# Nanobody design against a Eubacteriales flavin reductase family protein

Target sequence: MHTFQKKDKTVLTMNPFDKIGKQWMLITSGDEDKANTMTASWGGVGVLWGSDVVYIFVRQSRYTKEFIDKTGHFSISFLGEEYRKALQHLGTVSGRDGDKISEAGVSVAYENGIPYIDEAELVLTCTALSATDITMDQMLDAEIEPKWYADGDLHTMYVGKIEEILVR

Starting nanobody, numbered sequentially along the chain: QVQLVESGGGLVQAGGSLRLSCAASGSTDNIAIMGWYRQAPGKQRELVATISVLDVIKYADSVKGRFTISRDNAKNTVYLQMNSLKPEDTAVYYCRHDLWEIGRKNPYWGQGTQVTVSS

Predicted starting complex, target first:
């Protein structure tokens, strides 16, 4: 355990609109051979299938999707404000094009084989319970497709069971 | 929303130098990557150089050692210093910025500026 303490899920008292929408998440997946991360500001937390879960949305073009699909797990890391530019970088640069984790000045650590970002203030480690591709014919609001999916790069929604909560 | 205005293009003899400028206005706090692309007649637009908000710099192999990308944050301006110019550097040069806004990468382009290198 580097500088984290494991906490029970009942201590999670975040406002998801602020945490996810304004602080942003780093979604990290992979194994000991290789890990990748991406910035995301869309998602949620809730209860589904009797478990405490997260909902994450990953564009089908993102390199990180390959890691989630291969390993069946991911983590969500929340970093302090000093990492804001690092998150902007990680959200725009592809890990296919270089070592973006090293470029951002952050590092990968592991909890039960699940990679996460060591510089985080809060980490949720997750196992993927489901992957659901969003399709255009499912949109009930006609404004969503032209606004968010004009280029055809749709999201996959993953439901992740929260396994561990690491707090610094 | 960002507007990009390029300047500094022109005609130069081989071996000469030019400095391109790209001034950004609007919501510049969201700019994550700043860069230059070029398109020669009959060719696809290609990457020349980028600099990220973390000052991570990348160059195309064809310009390494001759071109230098830099920025002035106070002026919201990115520069491309082009030295030892060759006729094959002749192209329209485009400024491109990638913003991270509303949960996604959004690219913005300038109008382009012509660079012509004569022998």
């Amino acid at each position: 355990m580097h500088t984290f303490q494991k906490k029970d899920k009942t201590v999670l008292t975040m406002n998801p609109f602020d945490k996810i929408g304004k602080q942003w998440m780093l979604i990290t997946s992979g194994d000991e051979d290789k890990a990748n991360t991406m910035t995301a500001s869309w998602g949620g937390v809730g209860v589904l299938w009797g478990s405490d879960v997260v909902y994450i949305f990953v564009r089908q073009s993102r390199y990180t999707k390959e890691f989630i699909d291969k390993t069946g797990h991911f983590s969500i890391s929340f970093l302090g404000e000093e990492y804001r530019k690092a998150l902007q970088h990680l959200g725009t640069v592809s890990g296919r094009d270089g070592d973006k984790i090293s470029e951002a000045g952050v590092s990968v650590a592991y909890e039960n084989g699940i990679p996460y970002i060591d510089e985080a203030e809060l980490v949720l480690t997750c196992t993927a319970l489901s992957a659901t591709d969003i399709t255009m014919d499912q949109m009930l609001d006609a404004e969503i497709e032209p606004k968010w999916y004009a280029d055809g790069d749709l999201h996959t929604m993953y439901v992740g069971k929260i396994e561990e909560i690491l707090v610094r | 929303q960002v507007q990009l205005v390029e300047s500094g293009g022109g005609l130069v003899q081989a071996g000469g130098s030019l400095r391109l400028s790209c001034a950004a206005s609007g919501s510049t706090d969201n700019i994550a990557i700043m860069g230059w692309y070029r398109q020669a007649p009959g060719k696809q637009r290609e990457l020349v150089a980028t600099i990220s908000v973390l000052d991570v710099i990348k160059y195309a192999d064809s310009v390494k050692g001759r071109f230098t990308i830099s920025r002035d944050n106070a002026k919201n301006t990115v520069y491309l210093q082009m030295n030892s110019l060759k006729p094959e550097d002749t192209a329209v040069y485009y400024c491109r910025h990638d913003l991270w806004e509303i949960g996604r990468k959004n690219p913005y382009w300038g109008q382009g500026t012509q660079v012509t290198v004569s022998s």

All structures and binding changes described here were predicted by computation, not observed in experiments.

## Round 1: V56→K + G103→N

With V56→K in CDR2 and G103→N in CDR3, computed binding fell sharply. V56 had packed against the target's H89 and E103, while the glycine's backbone hydrogen-bonded to target S41. The variant could not be placed reliably, and neither change could be singled out.

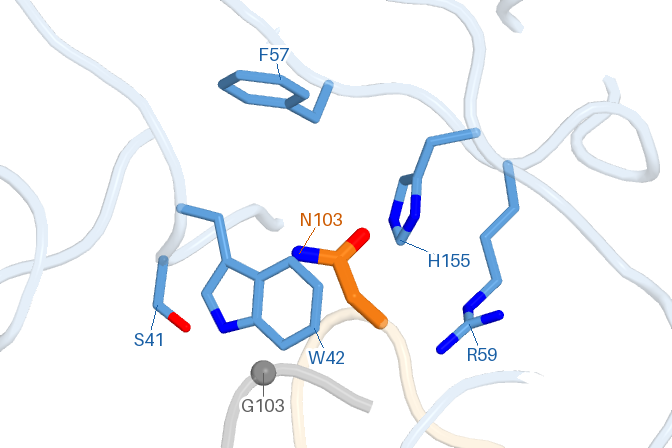
G103→N overlaid on the earlier pose near target S41 and W42, with the old side chain gray, the new one orange and target residues blue. Only one of the repeated predictions is pictured each time, with dashes for its possible hydrogen bonds; the description keeps to bonds found in a majority of the models.

## Round 2: L54→S

L54→S in CDR2 was predicted to be very damaging. Leucine had rested on the target's helical residues K85, A86, H89 and A104. The new pose was uncertain, but serine was probably too small to cover that patch.

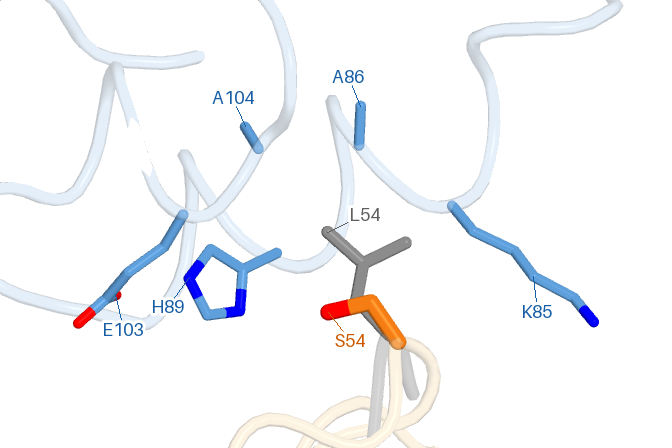
L54→S overlaid on the earlier pose beside target K85, A86, H89 and A104.

## Round 3: D29→F + K58→I

D29→F in CDR1 and K58→I in CDR2 came out far behind in the prediction. D29's backbone had hydrogen-bonded to target Q88, and K58 had bonded to the target's D97 backbone and formed a salt bridge with its E103. Isoleucine could make neither of lysine's bonds, a plausible cost, though no dependable pose emerged.

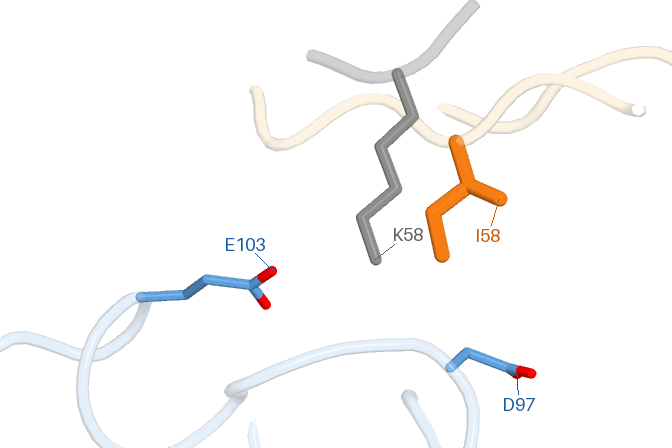
K58→I with target D97 and E103.

## Round 4: I102→Q

I102→Q in CDR3 raised computed binding and became the reference. Glutamine lay against target W148 as isoleucine had, while the binder's G103 lost its bond to S41. The contacts did not explain the gain.

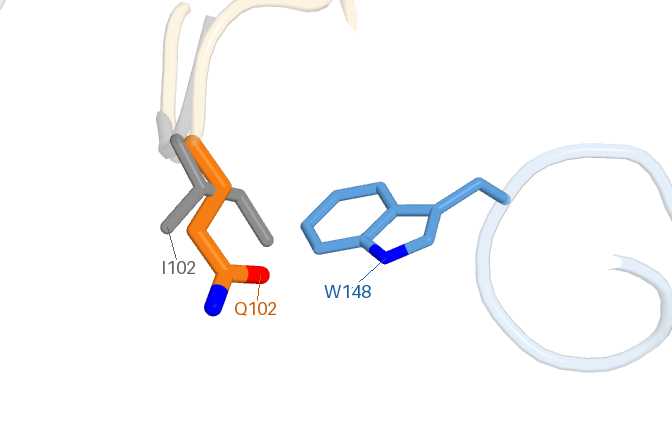
I102→Q beside target W148.

## Round 5: N30→D + G103→D + K105→A

N30→D in CDR1, with G103→D and K105→A in CDR3, was predicted to be advantageous, and all were carried forward. Where glycine had only brushed the target's S41–W42 loop, aspartate packed against it and hydrogen-bonded to its backbone and the serine hydroxyl. Backbone amides suit a carboxylate, making this a likely, though not isolated, contributor. Position 30 still grazed target Q88, and A105 kept lysine's packing on target T92, which the binder's W100 stopped touching.

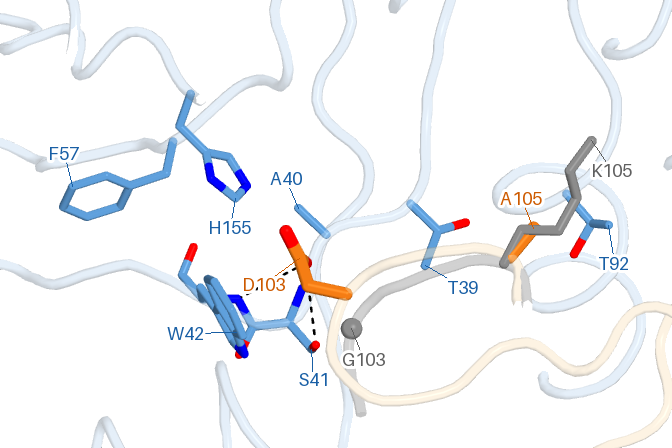
G103→D + K105→A with target S41, W42 and T92.

## Round 6: I33→L + M34→E

I33→L + M34→E, at the end of CDR1, came out ahead in the prediction and became the reference. Leucine retained target T92 but gave up V93, and neither residue at 34 made lasting target contact. The binder's D98 now packed on T92, and K58 regained its salt bridge to target E103, so the benefit may have been indirect.

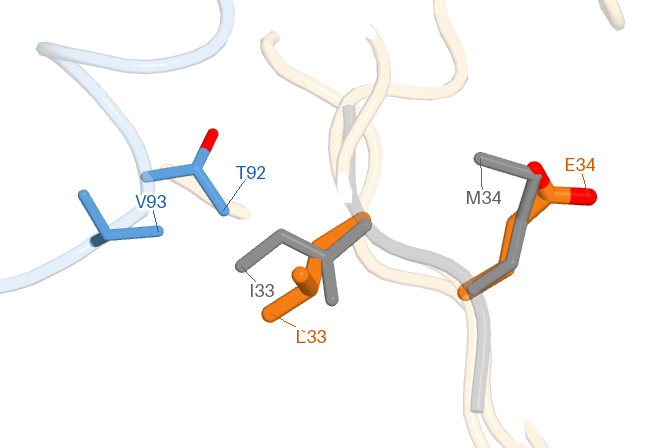
I33→L + M34→E with target T92 and V93.

## Round 7: L54→R

L54→R in CDR2 was predicted to be tolerated, with no clear gain, so leucine stayed. Arginine covered the same target patch and added hydrogen bonds to the backbone of E103 and A104 there. Its long aliphatic stem presumably stood in for leucine, as serine could not.

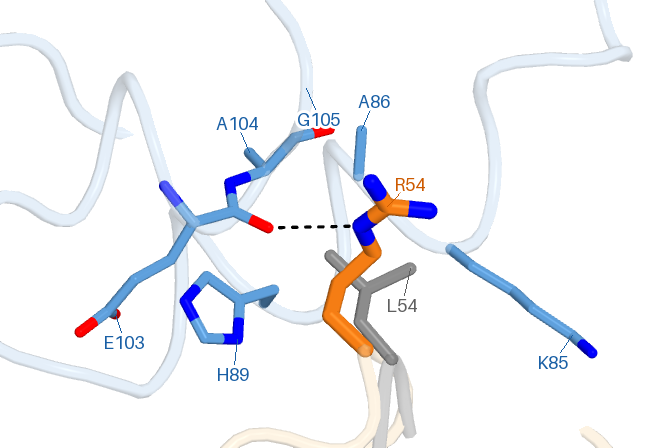
L54→R among target K85, A86, H89, E103 and A104.

## Round 8: S52→P + D98→N + D103→G

Computed binding dropped steeply with S52→P in CDR2 and D98→N and D103→G in CDR3. The original residues had engaged target H89, T92 and S41–W42, respectively. Proline lacked serine's hydrogen-bonding hydroxyl and glycine lacked the carboxylate, but the pose was too uncertain to show what was lost.

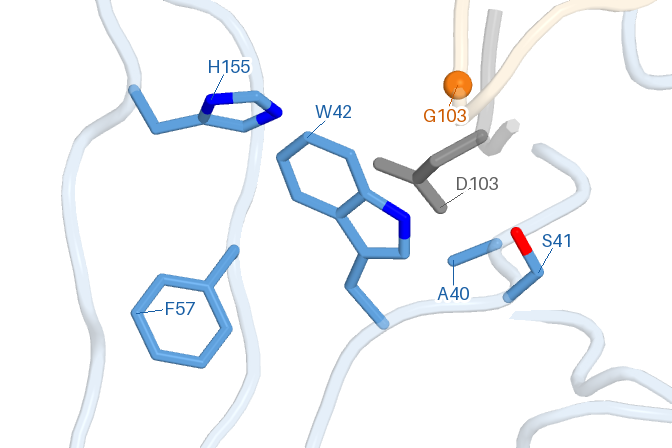
D103→G near target S41 and W42.

## Round 9: L33→T + S52→L + Q102→E

L33→T + S52→L + Q102→E, one change in each CDR, was expected to give a much weaker binder. T33 scarcely reached target T92, while E102 still lay on W148. L52 lost the hydrogen bond to target H89, and the binder's L54 and V56 also left that histidine as V53 moved onto it. Leucine may have been too bulky here, displacing CDR2.

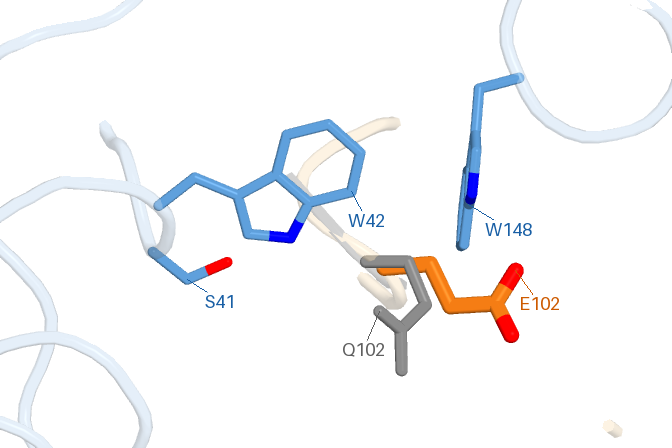
Q102→E with target S41, W42 and W148.

## Round 10: D30→N + D103→Y

D30→N in CDR1 and D103→Y in CDR3 finished far behind in the prediction. Position 30 remained marginal. Tyrosine packed on target W42 and bonded to S41 through its own backbone, but lost aspartate's bonds to the target backbone. Binder contacts with Q88, T92 and W148 also lapsed, suggesting a wider disturbance.

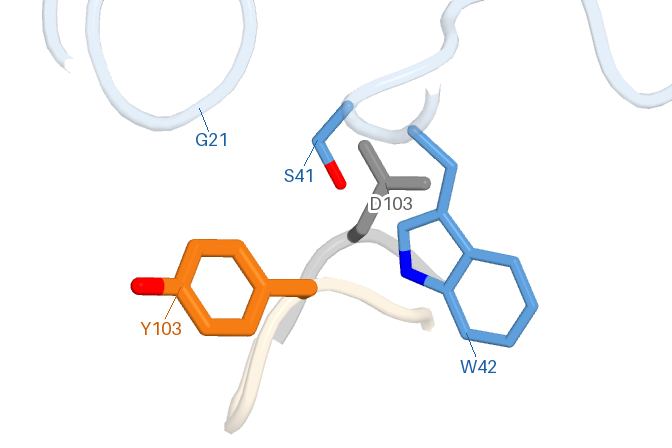
D103→Y near target S41 and W42, with the old binder overlaid on the new pose.

## Round 11: A32→S + R104→M

A32→S in CDR1 and R104→M in CDR3 left computed binding about level and were not kept. Serine preserved packing on target Q88 and T92 and added a hydrogen bond to T92. Methionine gave up the salt bridge to target D151 and most contact with R59, but removed a positive charge beside that arginine. These effects may have cancelled.

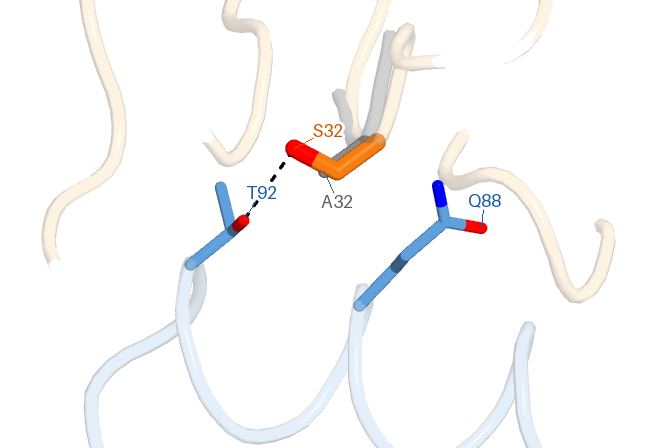
A32→S with target Q88 and T92.

## Round 12: L33→F + L54→F + D103→S

L33→F + L54→F + D103→S, spanning the CDRs, was predicted to be severely damaging. F33 shifted from target T92 to V93, and S103 kept only part of aspartate's bonding to the S41–W42 loop. F54 covered leucine's patch, but its neighbors S52 and V56 lost target H89, and V53 lost K85. The rigid rings may have crowded the interface.

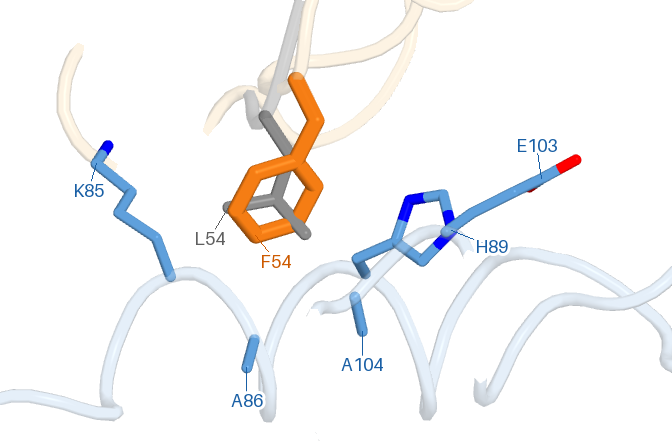
L54→F against target K85, A86, H89 and A104.

## Round 13: Q102→R + D103→G + R104→M

Rewriting CDR3 with Q102→R + D103→G + R104→M sent computed binding far down. R102 only skimmed target W148, G103 lost the bonds to S41 and W42, and M104 traded R59 and D151 for packing on W148. The loop appeared to have lost its polar anchoring.

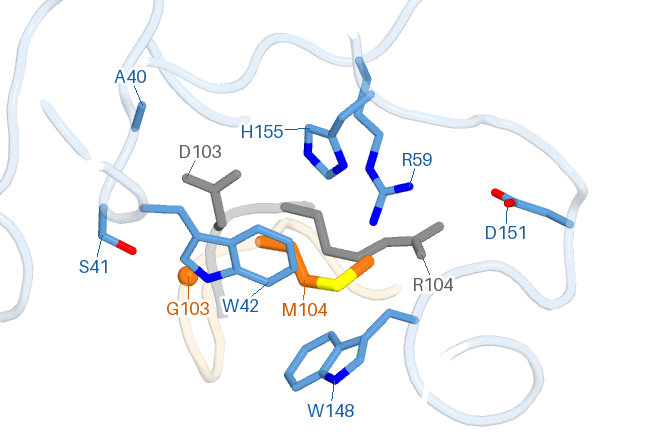
D103→G + R104→M with target S41, W42, R59, W148 and D151.

## Round 14: V53→A + L54→N

V53→A + L54→N in CDR2 was expected to make a weaker binder. Alanine kept target K85 and added Q88. Asparagine hydrogen-bonded to the target's H89 and E103 backbone but no longer covered A86 or A104, and the binder's K58 lost its bond to D97. The new bonds apparently could not make up for those losses.

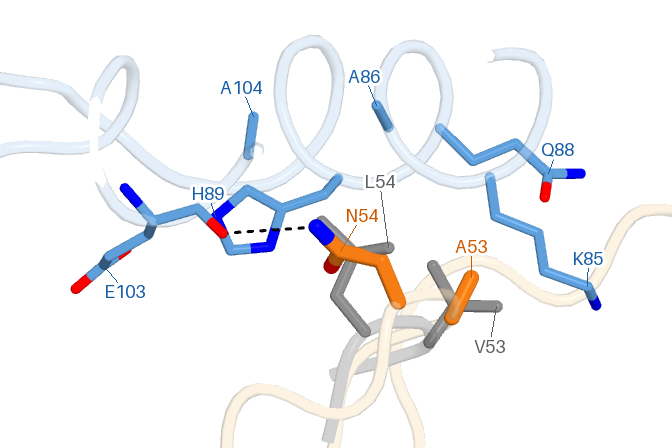
V53→A + L54→N with target K85, A86, Q88, H89 and A104.

## Round 15: D103→G

On its own, D103→G in CDR3 lowered computed binding. Glycine made only glancing contact with target S41 and W42, without aspartate's hydrogen bonds or packing. This isolated the aspartate's value and suggested that the larger losses in rounds 8 and 13 also involved the accompanying changes.

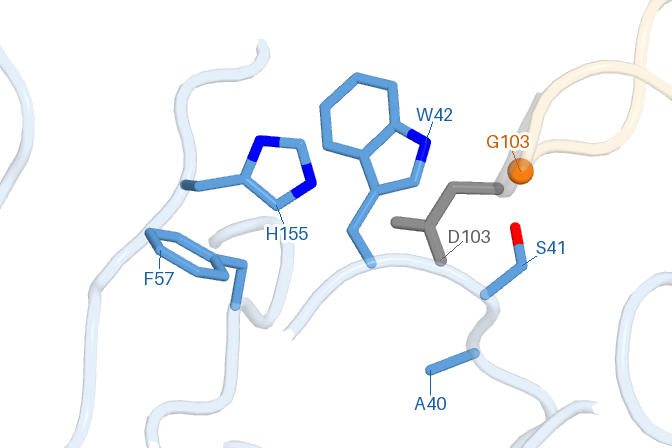
D103→G beside target A40, S41 and W42.

## Round 16: I31→Q + Q102→F

The prediction put I31→Q in CDR1 with Q102→F in CDR3 far behind the reference. Position 31 still only grazed target Q88, phenylalanine lay on W148 as glutamine had, and the binder's S52 added packing on H89. Nothing in these contacts accounted for the drop.

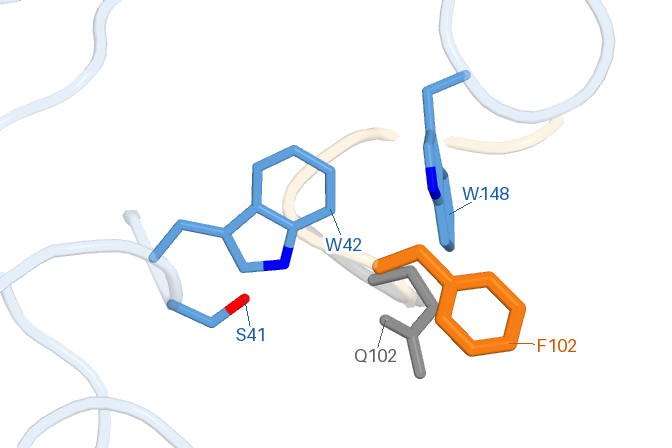
Q102→F with target S41, W42 and W148.

## Round 17: D30→A + D103→E + R104→F

A much weaker binder was expected from D30→A in CDR1 with D103→E and R104→F in CDR3. Position 30 stayed peripheral. Glutamate kept bonds to target S41 and added packing on A40, but lost the bond to W42's backbone, perhaps because it was too long. Phenylalanine rested on target R59 without the salt bridge to D151.

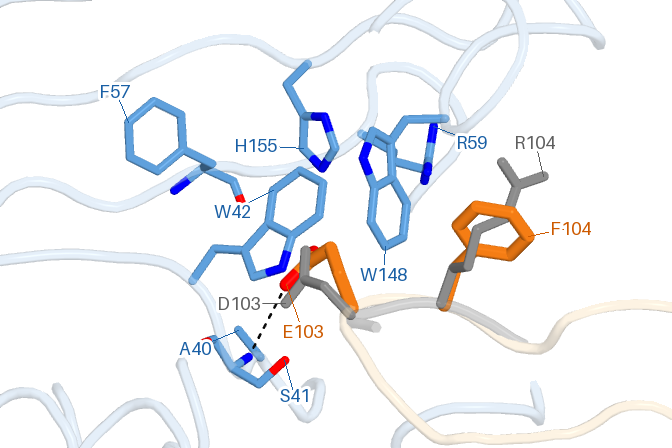
D103→E + R104→F with target A40, S41, W42 and R59.

## Round 18: L33→T + D103→G

Computed binding went down heavily with L33→T in CDR1 and D103→G in CDR3. Threonine replaced packing on target T92 with a hydrogen bond, glycine held only a backbone bond to S41, and the binder's R104 picked up W148. The loss exceeded that of D103→G alone, suggesting that T92 was better served by leucine's nonpolar bulk.

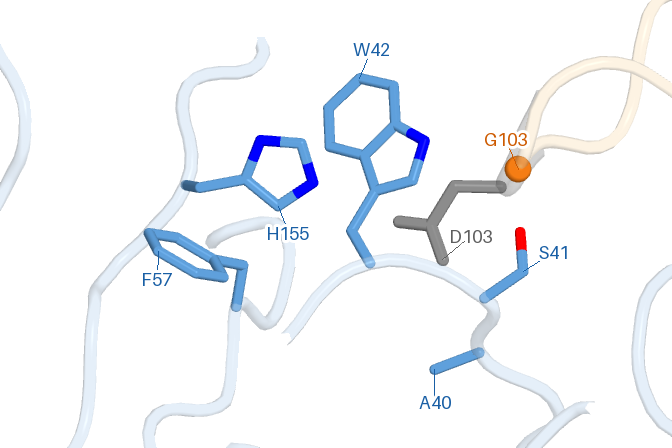
D103→G with target S41, W42 and F57.

## The final design

The best design was the reference from round 6, carrying N30→D + I33→L + M34→E + I102→Q + G103→D + K105→A. It was expected to be a much stronger binder than the starting nanobody, and its interface was modelled with confidence.

Final sequence: QVQLVESGGGLVQAGGSLRLSCAASGSTDDIALEGWYRQAPGKQRELVATISVLDVIKYADSVKGRFTISRDNAKNTVYLQMNSLKPEDTAVYYCRHDLWEQDRANPYWGQGTQVTVSS

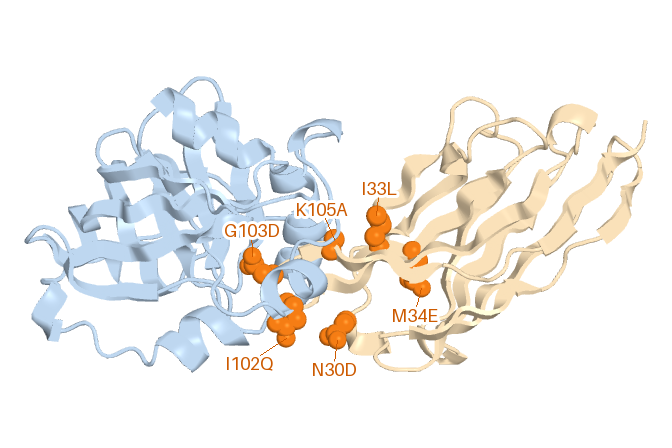
The whole final complex, with the target pale blue, the binder pale orange and side chains that differ from the start as orange spheres.

## What this target wants from a binder

The predictions favored aspartate at binder position 103, hydrogen-bonded to the target's S41–W42 loop. Glycine was worse there, and every combination containing asparagine, tyrosine, serine or glutamate fell behind. At 54 they favored leucine, or equally arginine, covering target K85, A86, H89 and A104. Short polar residues there are best avoided, as perhaps is phenylalanine.

Glutamine beat isoleucine at 102, against target W148, for reasons the contacts left unclear. Evidence from combined changes supported leucine at 33 on target T92, serine at 52 bonded to H89, and lysine at 58 paired with the target's E103. The binder's W100 packed on target W24, T39, A40 and G91 but was never varied. Overall, the predictions favored preserving snug nonpolar packing, since extra hydrogen bonds or larger rings did not by themselves mark a better design.